Client: The target is the BAG domain of human BAG family molecular chaperone regulator 3: GVLKVEAILEKVQGLEQAVDNFEGKKTDKKYLMIEEYLTKELLALDSVDPEGRADVRQARRDGVRKVQTILEKLEQKA

The starting binder is this nanobody: QVQLQESGGGLVQPGSSLRLSCAASGFTFSHYFMHWVRQAPGKGPEWVSIILPLDGETNYATSVKGRFSISRDNPSKTLYLQMNSLRPEDSAVYYCARGSFWGLLRWLRRGFDYRGQGTQVTVSS

Folding the sequences together gives this model.
């Protein structure tokens, strides 16, 4: 539920810091690792079952949008 | 230029297996997330599976989990989908696609950045 989304977003926070500090190219292993880890969290968010709860569905949607924004930031920096 | 070529589809009976292949060229295959997507007549595209480039982790749509297996061979630049226990509802054109998961919606309306021409799978008695 909401706790699953919150746990995922804690991991995303650390990855966002890595993106903010990133310097390099798309061919760098660090870029590929950050992109892959963010994608894993996006897949995890997508798999959260709302169980008919609007608050869980909204939290999931907001989390997905946040991860997508971070991935766009990473792509722009490379 | 990026090219993806799917093959291995066909007409099979329910319960059968098929193995789809996708030959890739024009990009560093090992660096990209690769996907299978399918589209049945009169329906929108449905994401099927992903394989991640670094650790090879895989994920599947609920409808195919436990029956389908995605794999890749980086030296030959080939992506595979092993489809077991096929059902009539698996009938569709299957496409391999290059991109990240967050780009999936780009292809479906805005789409993946690249996909092949597709290979037809028909499951009928």
């Amino acid at each position: 539920g909401v706790l699953k989304v919150e746990a995922i977003l804690e991991k995303v926070q650390g990855l966002e810091q890595a993106v903010d500090n990133f310097e390099g190219k798309k061919t760098d292993k660090k870029y590929l690792m950050i992109e892959e880890y963010l994608t894993k969290e996006l897949l995890a968010l997508d798999s959260v079952d709302p169980e008919g709860r609007a608050d869980v569905r909204q939290a999931r949607r907001d989390g997905v949008r946040k991860v997508q924004t971070i991935l766009e930031k990473l792509e722009q920096k490379a | 230029q990026v090219q993806l070529q799917e093959s291995g589809g066909g007409l099979v009976q329910p319960g059968s297996s098929l193995r789809l292949s996708c030959a890739a060229s024009g990009f560093t295959f090992s660096h990209y997330f690769m996907h299978w997507v399918r589209q049945a007549p009169g329906k929108g595209p449905e994401w099927v599976s992903i394989i991640l480039p670094l650790d090879g982790e895989t994920n599947y749509a609920t409808s195919v989990k436990g029956r389908f297996s995605i794999s890749r061979d980086n030296p030959s630049k080939t992506l595979y989908l092993q489809m077991n226990s096929l059902r009539p509802e698996d009938s569709a054109v299957y496409y391999c696609a290059r991109g990240s998961f967050w780009g999936l919606l780009r292809w479906l309306r805005r789409g993946f950045d690249y996909r092949g021409q597709g290979t037809q799978v028909t499951v009928s008695s």

How does it sit on the target?

Consultant: The structures, like every verdict on whether a mutation strengthens, weakens or maintains binding, are computed rather than measured. Residues are numbered sequentially along each chain, not by an antibody scheme.

The nanobody lies against a helical surface. In CDR1, H31 touches target L32, and F33 rests on target E35, E36 and T39. In CDR2, L52 and L54 flank target E36, N59 meets target L43, and D55 and E57 form salt bridges with target K40, though D55 is also near the like-charged E36. In CDR3, F101 covers target L42 and L43, while W102 lies against target Q68, L71 and E72.

Client: What happens with F33Y, L52F, P53R and W102Y in the binder?

Consultant: Together they are predicted to be harmless, with no gain, so the starting design remains the incumbent, the best so far. This candidate cannot be placed reliably on the target, which leaves the roles of its new side chains unknown.

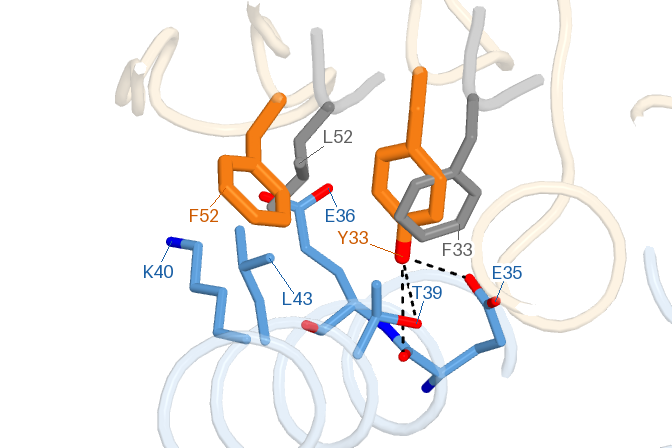
F33Y and L52F, with old side chains in gray, new ones in orange, and target E35, E36, T39, K40 and L43 in blue. Throughout, dashed lines are the polar contacts of just the one model drawn; the description keeps to bonds found in a majority of the models.

Client: And L52F, P53R, D55S and W102Y?

Consultant: The predicted effect is neutral, and the incumbent stays. In a shifted pose, F52 reaches target T39 and L43, R53 forms salt bridges with target E35 and E36, and Y102 hydrogen-bonds to the target backbone at Q68 and E72. However, D55's bridge to target K40 and L54's backbone hydrogen bond to target E36 disappear, so gains and losses may cancel.

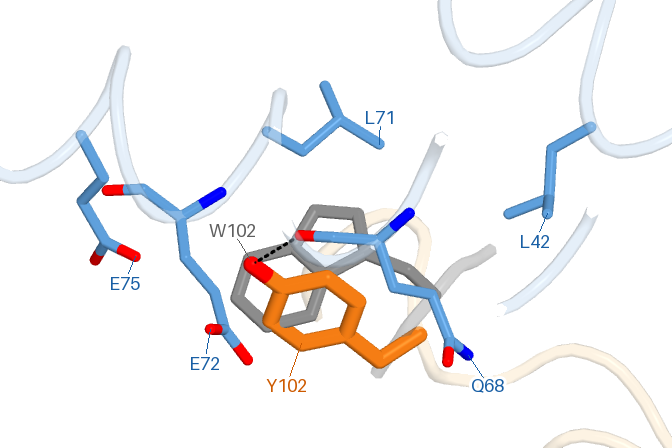
W102Y beside target L42, Q68, L71, E72 and E75.

Client: What about F33Y alone?

Consultant: It is predicted to be harmful and is dropped. It adds only a hydroxyl to the ring lying against target E35, E36 and T39, but without a dependable pose, the contacts cannot explain the cost.

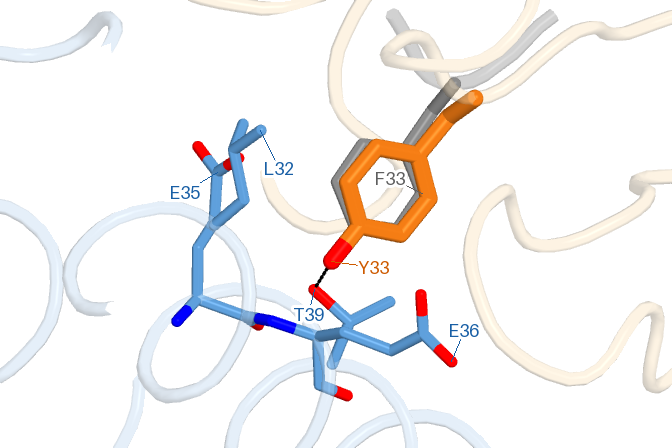
F33Y with target L32, E35, E36 and T39.

Client: How do P53G, L54K, N59I and F101G fare?

Consultant: Their predicted effect is negative. The candidate's placement is uncertain, but it gives up the leucine that met target L32 and M33 and the ring that covered target L42 and L43. Lost hydrophobic contact is a plausible cause, though no single mutation can be blamed.

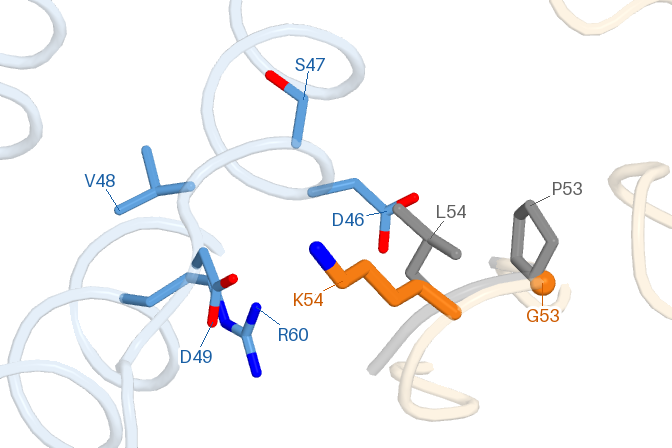
L54K and P53G, with the old binder laid onto the new pose, near target D46, S47, V48, D49 and R60.

Client: What of F29L, F33Y, W102Y and G103K?

Consultant: This set is predicted to be helpful, and the candidate becomes the incumbent. Y33 keeps the old ring's contacts and adds hydrogen bonds to target E35 and the backbone of E36. Y102 touches less than the tryptophan did, but holds target L71 and hydrogen-bonds to E75. Where glycine had no steady contact, K103 forms a salt bridge with target E75, despite the target's positive K26 nearby. Position 29 stays off the interface.

Binder W47 and I50 also settle against target L43, while H31 leaves target L32. Offering donors and a positive charge to glutamates makes chemical sense, but the credit belongs to the combination, especially as F33Y alone is unfavorable.

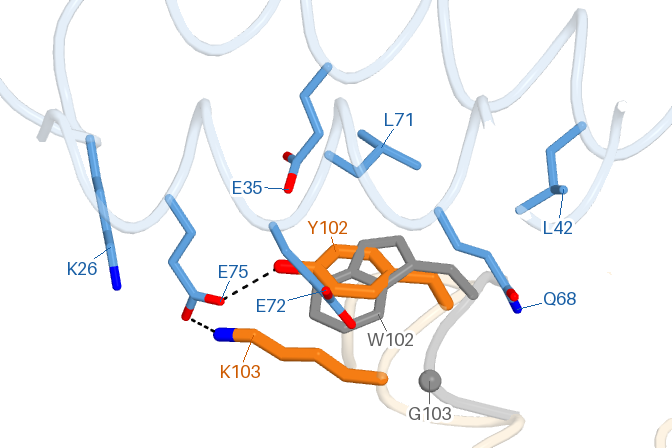
W102Y and G103K among target K26, Q68, L71, E72 and E75.

Client: From there, what do S30N, Y33H and K103R do?

Consultant: They are predicted to be harmful. R103 preserves the bridge to target E75, and position 30 has no steady contact either way. The shorter H33 loses tyrosine's hydrogen bonds to target E35 and E36, and binder W47 and I50 leave target L43. Those losses may account for the decline.

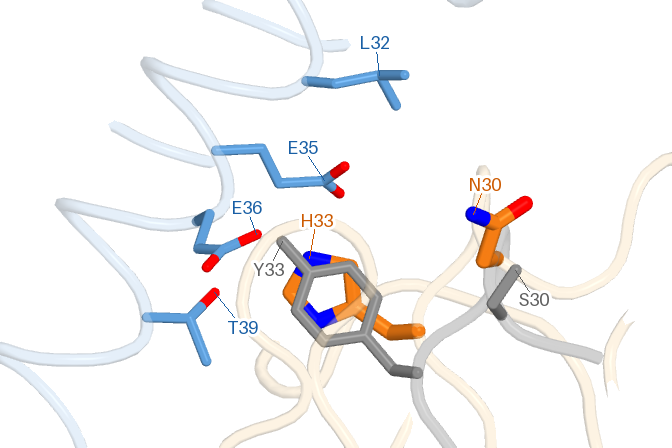
Y33H and S30N with target L32, E35, E36 and T39.

Client: And Y33R, L54M, S100K and Y102N?

Consultant: The predicted effect is strongly negative. No trustworthy pose emerges, but the tyrosines that bonded to target E35 and E75 are both gone. Extra positive charge near an acidic surface may be a poor substitute for rings that fit it.

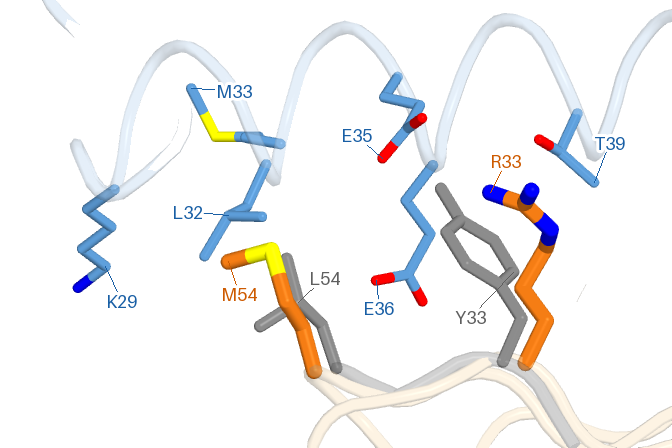
L54M and Y33R near target K29, L32, M33, E35, E36 and T39.

Client: What about I50L, N59W and F101L?

Consultant: These are predicted to be very harmful. All the original residues touch target L43, so reshaping them together, with a bulky tryptophan among the replacements, may spoil the fit around that leucine. The new pose is too uncertain to confirm this.

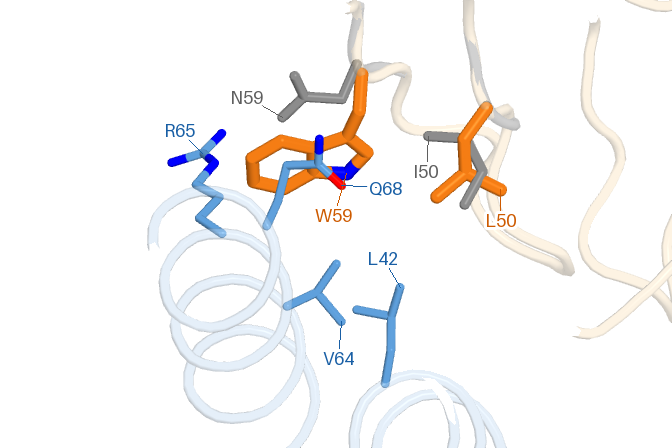
N59W and I50L, with the old binder laid onto the new pose, near target L42, V64, R65 and Q68.

Client: How does L52Y do by itself?

Consultant: It has a large negative predicted effect. L52 sits against target E36 and K40, and tyrosine's ring or hydroxyl may be hard to accommodate in this version of the loop. With no reliable placement, that remains a guess.

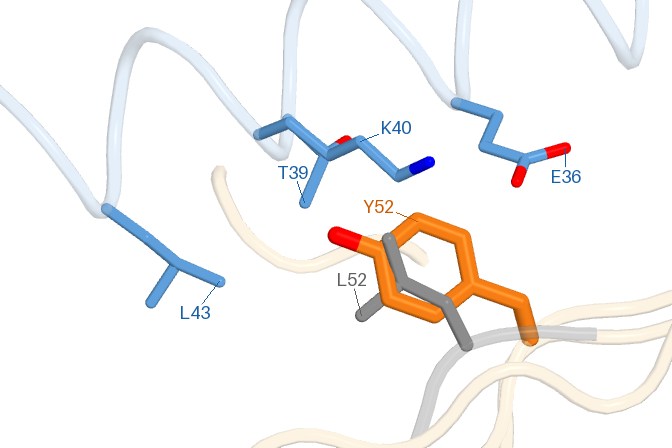
L52Y beside target E36, T39, K40 and L43.

Client: And L52F, P53R and R109E?

Consultant: The predicted effect is positive, and all three pass into the new incumbent. F52 keeps leucine's contacts with target E36 and K40 and extends to T39 and L43. Where proline leaned on target E36, R53 forms a salt bridge with E35. Position 109 has no steady contact before or after. Binder F101 and Y102 gain contact with target D46 and Q68 respectively, although L54 loses several contacts. Broader coverage and better charge pairing may outweigh that loss.

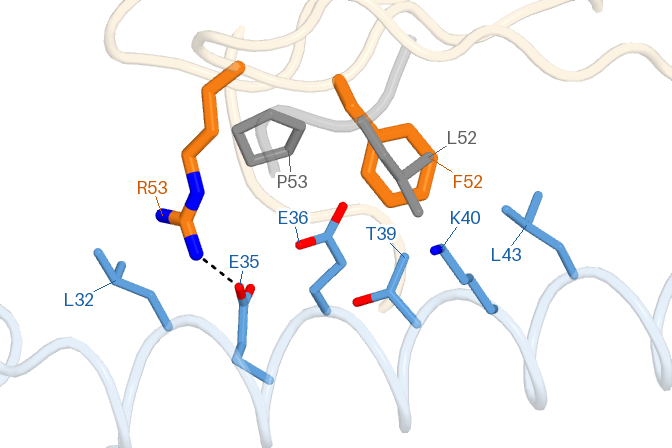
L52F and P53R with target L32, E35, E36, T39, K40 and L43.

Client: What if E109R alone restores that arginine?

Consultant: The reversal is predicted to be harmful, so E109 stays. R109 gains a salt bridge with target D46, but binder I50, F101 and Y102 lose their respective packing against target L43, D46 and Q68. The bridge may come at the expense of the surrounding fit.

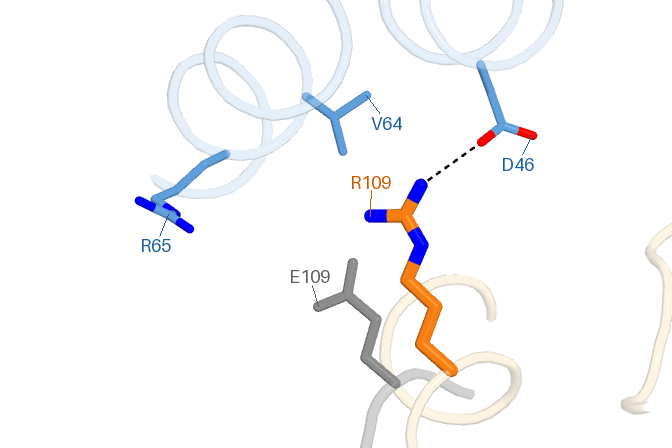
E109R near target D46, V64 and R65.

Client: What comes of R53S, S100R and L105G?

Consultant: A strongly negative effect is predicted. R100 bridges to target E35 and E75, and S53 hydrogen-bonds to target E36, but R53's bridge is gone and the pose shifts. Binder positions 101 and 105 lose target L42, while W47 and I50 lose target L43. The new polar contacts apparently cannot repay the loss around these leucines.

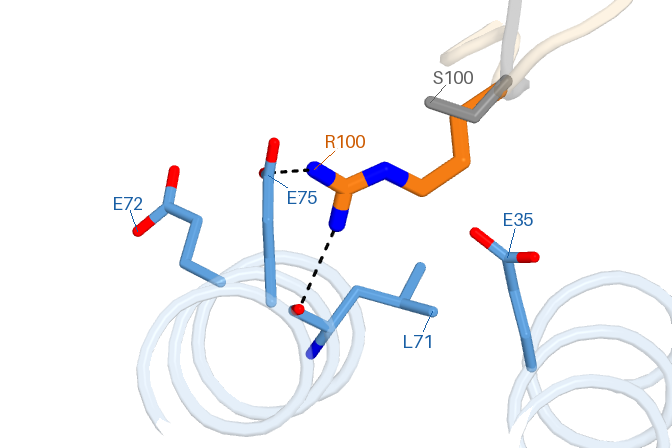
S100R with target E35, L71, E72 and E75.

Client: And D55S on its own?

Consultant: It is predicted to be very helpful, giving a new incumbent. D55 holds a negative charge near target E36, and by this stage has no bridge to target K40. The small, neutral serine hydrogen-bonds to E36 through both backbone and side chain. Binder L54 also regains its contact with target L32 and its backbone bond to E36. Trading repulsion for hydrogen bonding is the likely reason, and here the credit goes to one mutation.

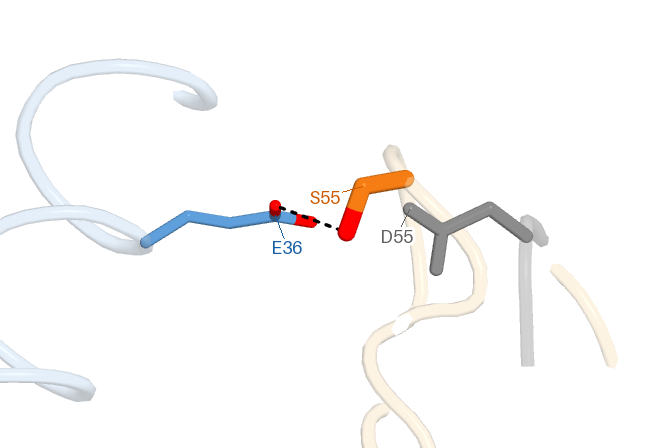
D55S beside target E36.

Client: How about F101Y, R106L, W107E and F112K?

Consultant: They are predicted to be harmless, but are not carried forward. Y101 still covers target L42 and L43 and hydrogen-bonds to D46. L106 touches target Q68 in place of arginine's salt bridge to E72, while binder Y102 lets go of Q68. Positions 107 and 112 stay off the interface, and the exchanges seem to balance.

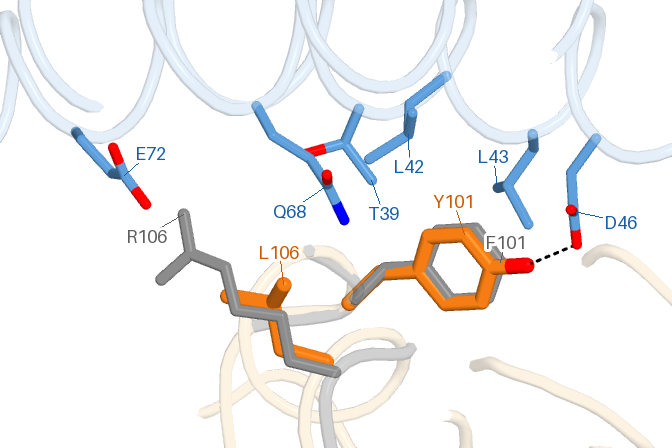
F101Y and R106L with target T39, L42, L43, D46, Q68 and E72.

Client: What does R106L do alone?

Consultant: Its predicted effect is neutral. Leucine only grazes target Q68 and E72, so the arginine's salt bridge to E72 appears dispensable.

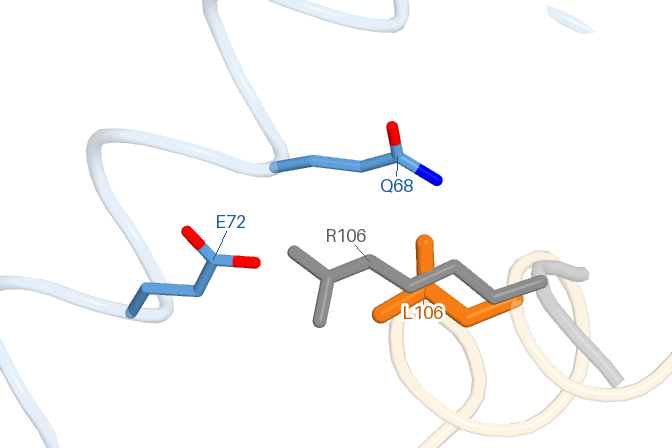
R106L near target Q68 and E72.

Client: And R106L with E109R, F112L and D113A?

Consultant: The group is predicted to be harmless, leaving the incumbent in place. L106 meets target Q68, and positions 112 and 113 make no lasting contact. R109 again bridges to target D46 as binder I50 and F101 lose contacts. Why E109R is tolerated in this setting is not clear from the contacts.

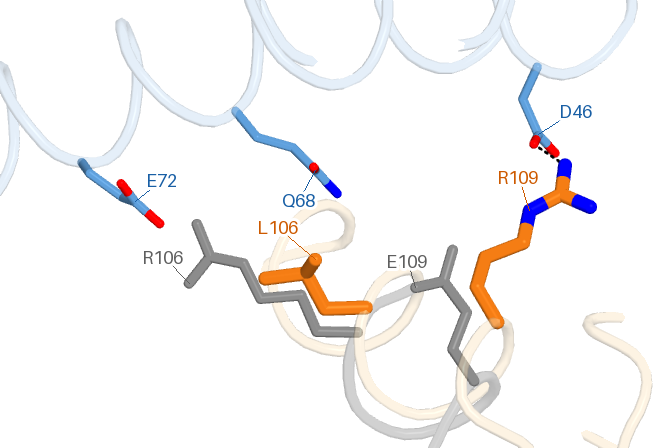
R106L and E109R with target D46, Q68 and E72.

Client: What about H31S, S100A and W107E?

Consultant: No appreciable effect is predicted, and the incumbent stands. None of these positions steadily touches the target before or after, which probably explains their tolerance.

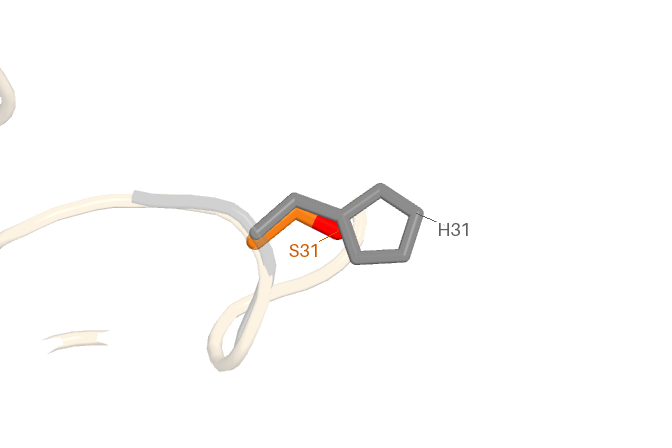
H31S, with no target residue close enough to be drawn.

Client: Suppose Y33F, F52L and Y102W bring back the starting residues?

Consultant: That is predicted to be harmless, though it is not adopted. The tyrosines' hydrogen bonds to target E35, Q68 and E75 vanish, and L52 no longer reaches target T39 or L43. Yet F33 still rests on target E35 and T39, and W102 on target L71 and E72. In this background, filling these sites may be enough.

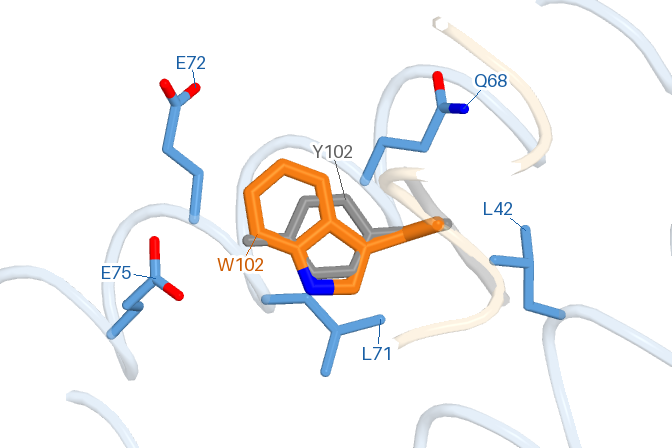
Y102W beside target L42, Q68, L71, E72 and E75.

Client: And F52H?

Consultant: The predicted effect is neutral, so F52 stays. Histidine keeps the contacts with target E36, T39 and K40 but misses L43, and binder L54 loses its hold on target E36. A smaller, more polar ring seems acceptable here.

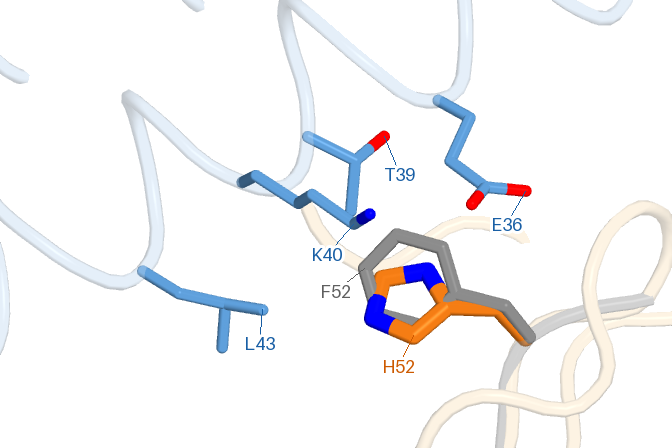
F52H with target E36, T39, K40 and L43.

Client: Which design comes out best overall?

Consultant: The incumbent carrying F29L, F33Y, L52F, P53R, D55S, W102Y, G103K and R109E. It is predicted to be far better than the start, and its interface is confidently modelled. Its sequence is: QVQLQESGGGLVQPGSSLRLSCAASGFTLSHYYMHWVRQAPGKGPEWVSIIFRLSGETNYATSVKGRFSISRDNPSKTLYLQMNSLRPEDSAVYYCARGSFYKLLRWLERGFDYRGQGTQVTVSS

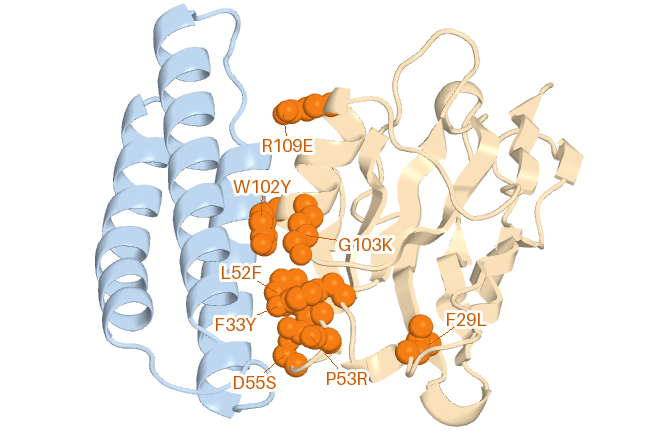
The whole final complex, with the target in pale blue, the binder in pale orange and side chains that differ from the start as orange spheres.

Client: So what does this target want from a binder?

Consultant: The predictions favor hydrogen-bond donors and positive charges placed to meet its glutamates. The clearest case is a small, neutral donor at binder position 55, facing target E36. Binder R53 and K103 pair with target E35 and E75, though each arrives in a group of mutations.

They also favor keeping target L42 and L43 covered, chiefly by hydrophobic W47, I50, F101 and L105, with binder L54 against target L32 and M33. Aromatic rings suit binder positions 33, 101 and 102, with some freedom in which ring. In the best design, position 52 accepts phenylalanine, leucine or histidine, and R106 is replaceable.

The predictions argue against an acid at binder position 55, against tyrosine at 52, at least beside P53, and against sets of mutations that strip out the interface's aromatic rings. They also warn against adding salt bridges for their own sake, since a candidate can gain them, lose its fit around the target's leucines and be predicted to bind less well.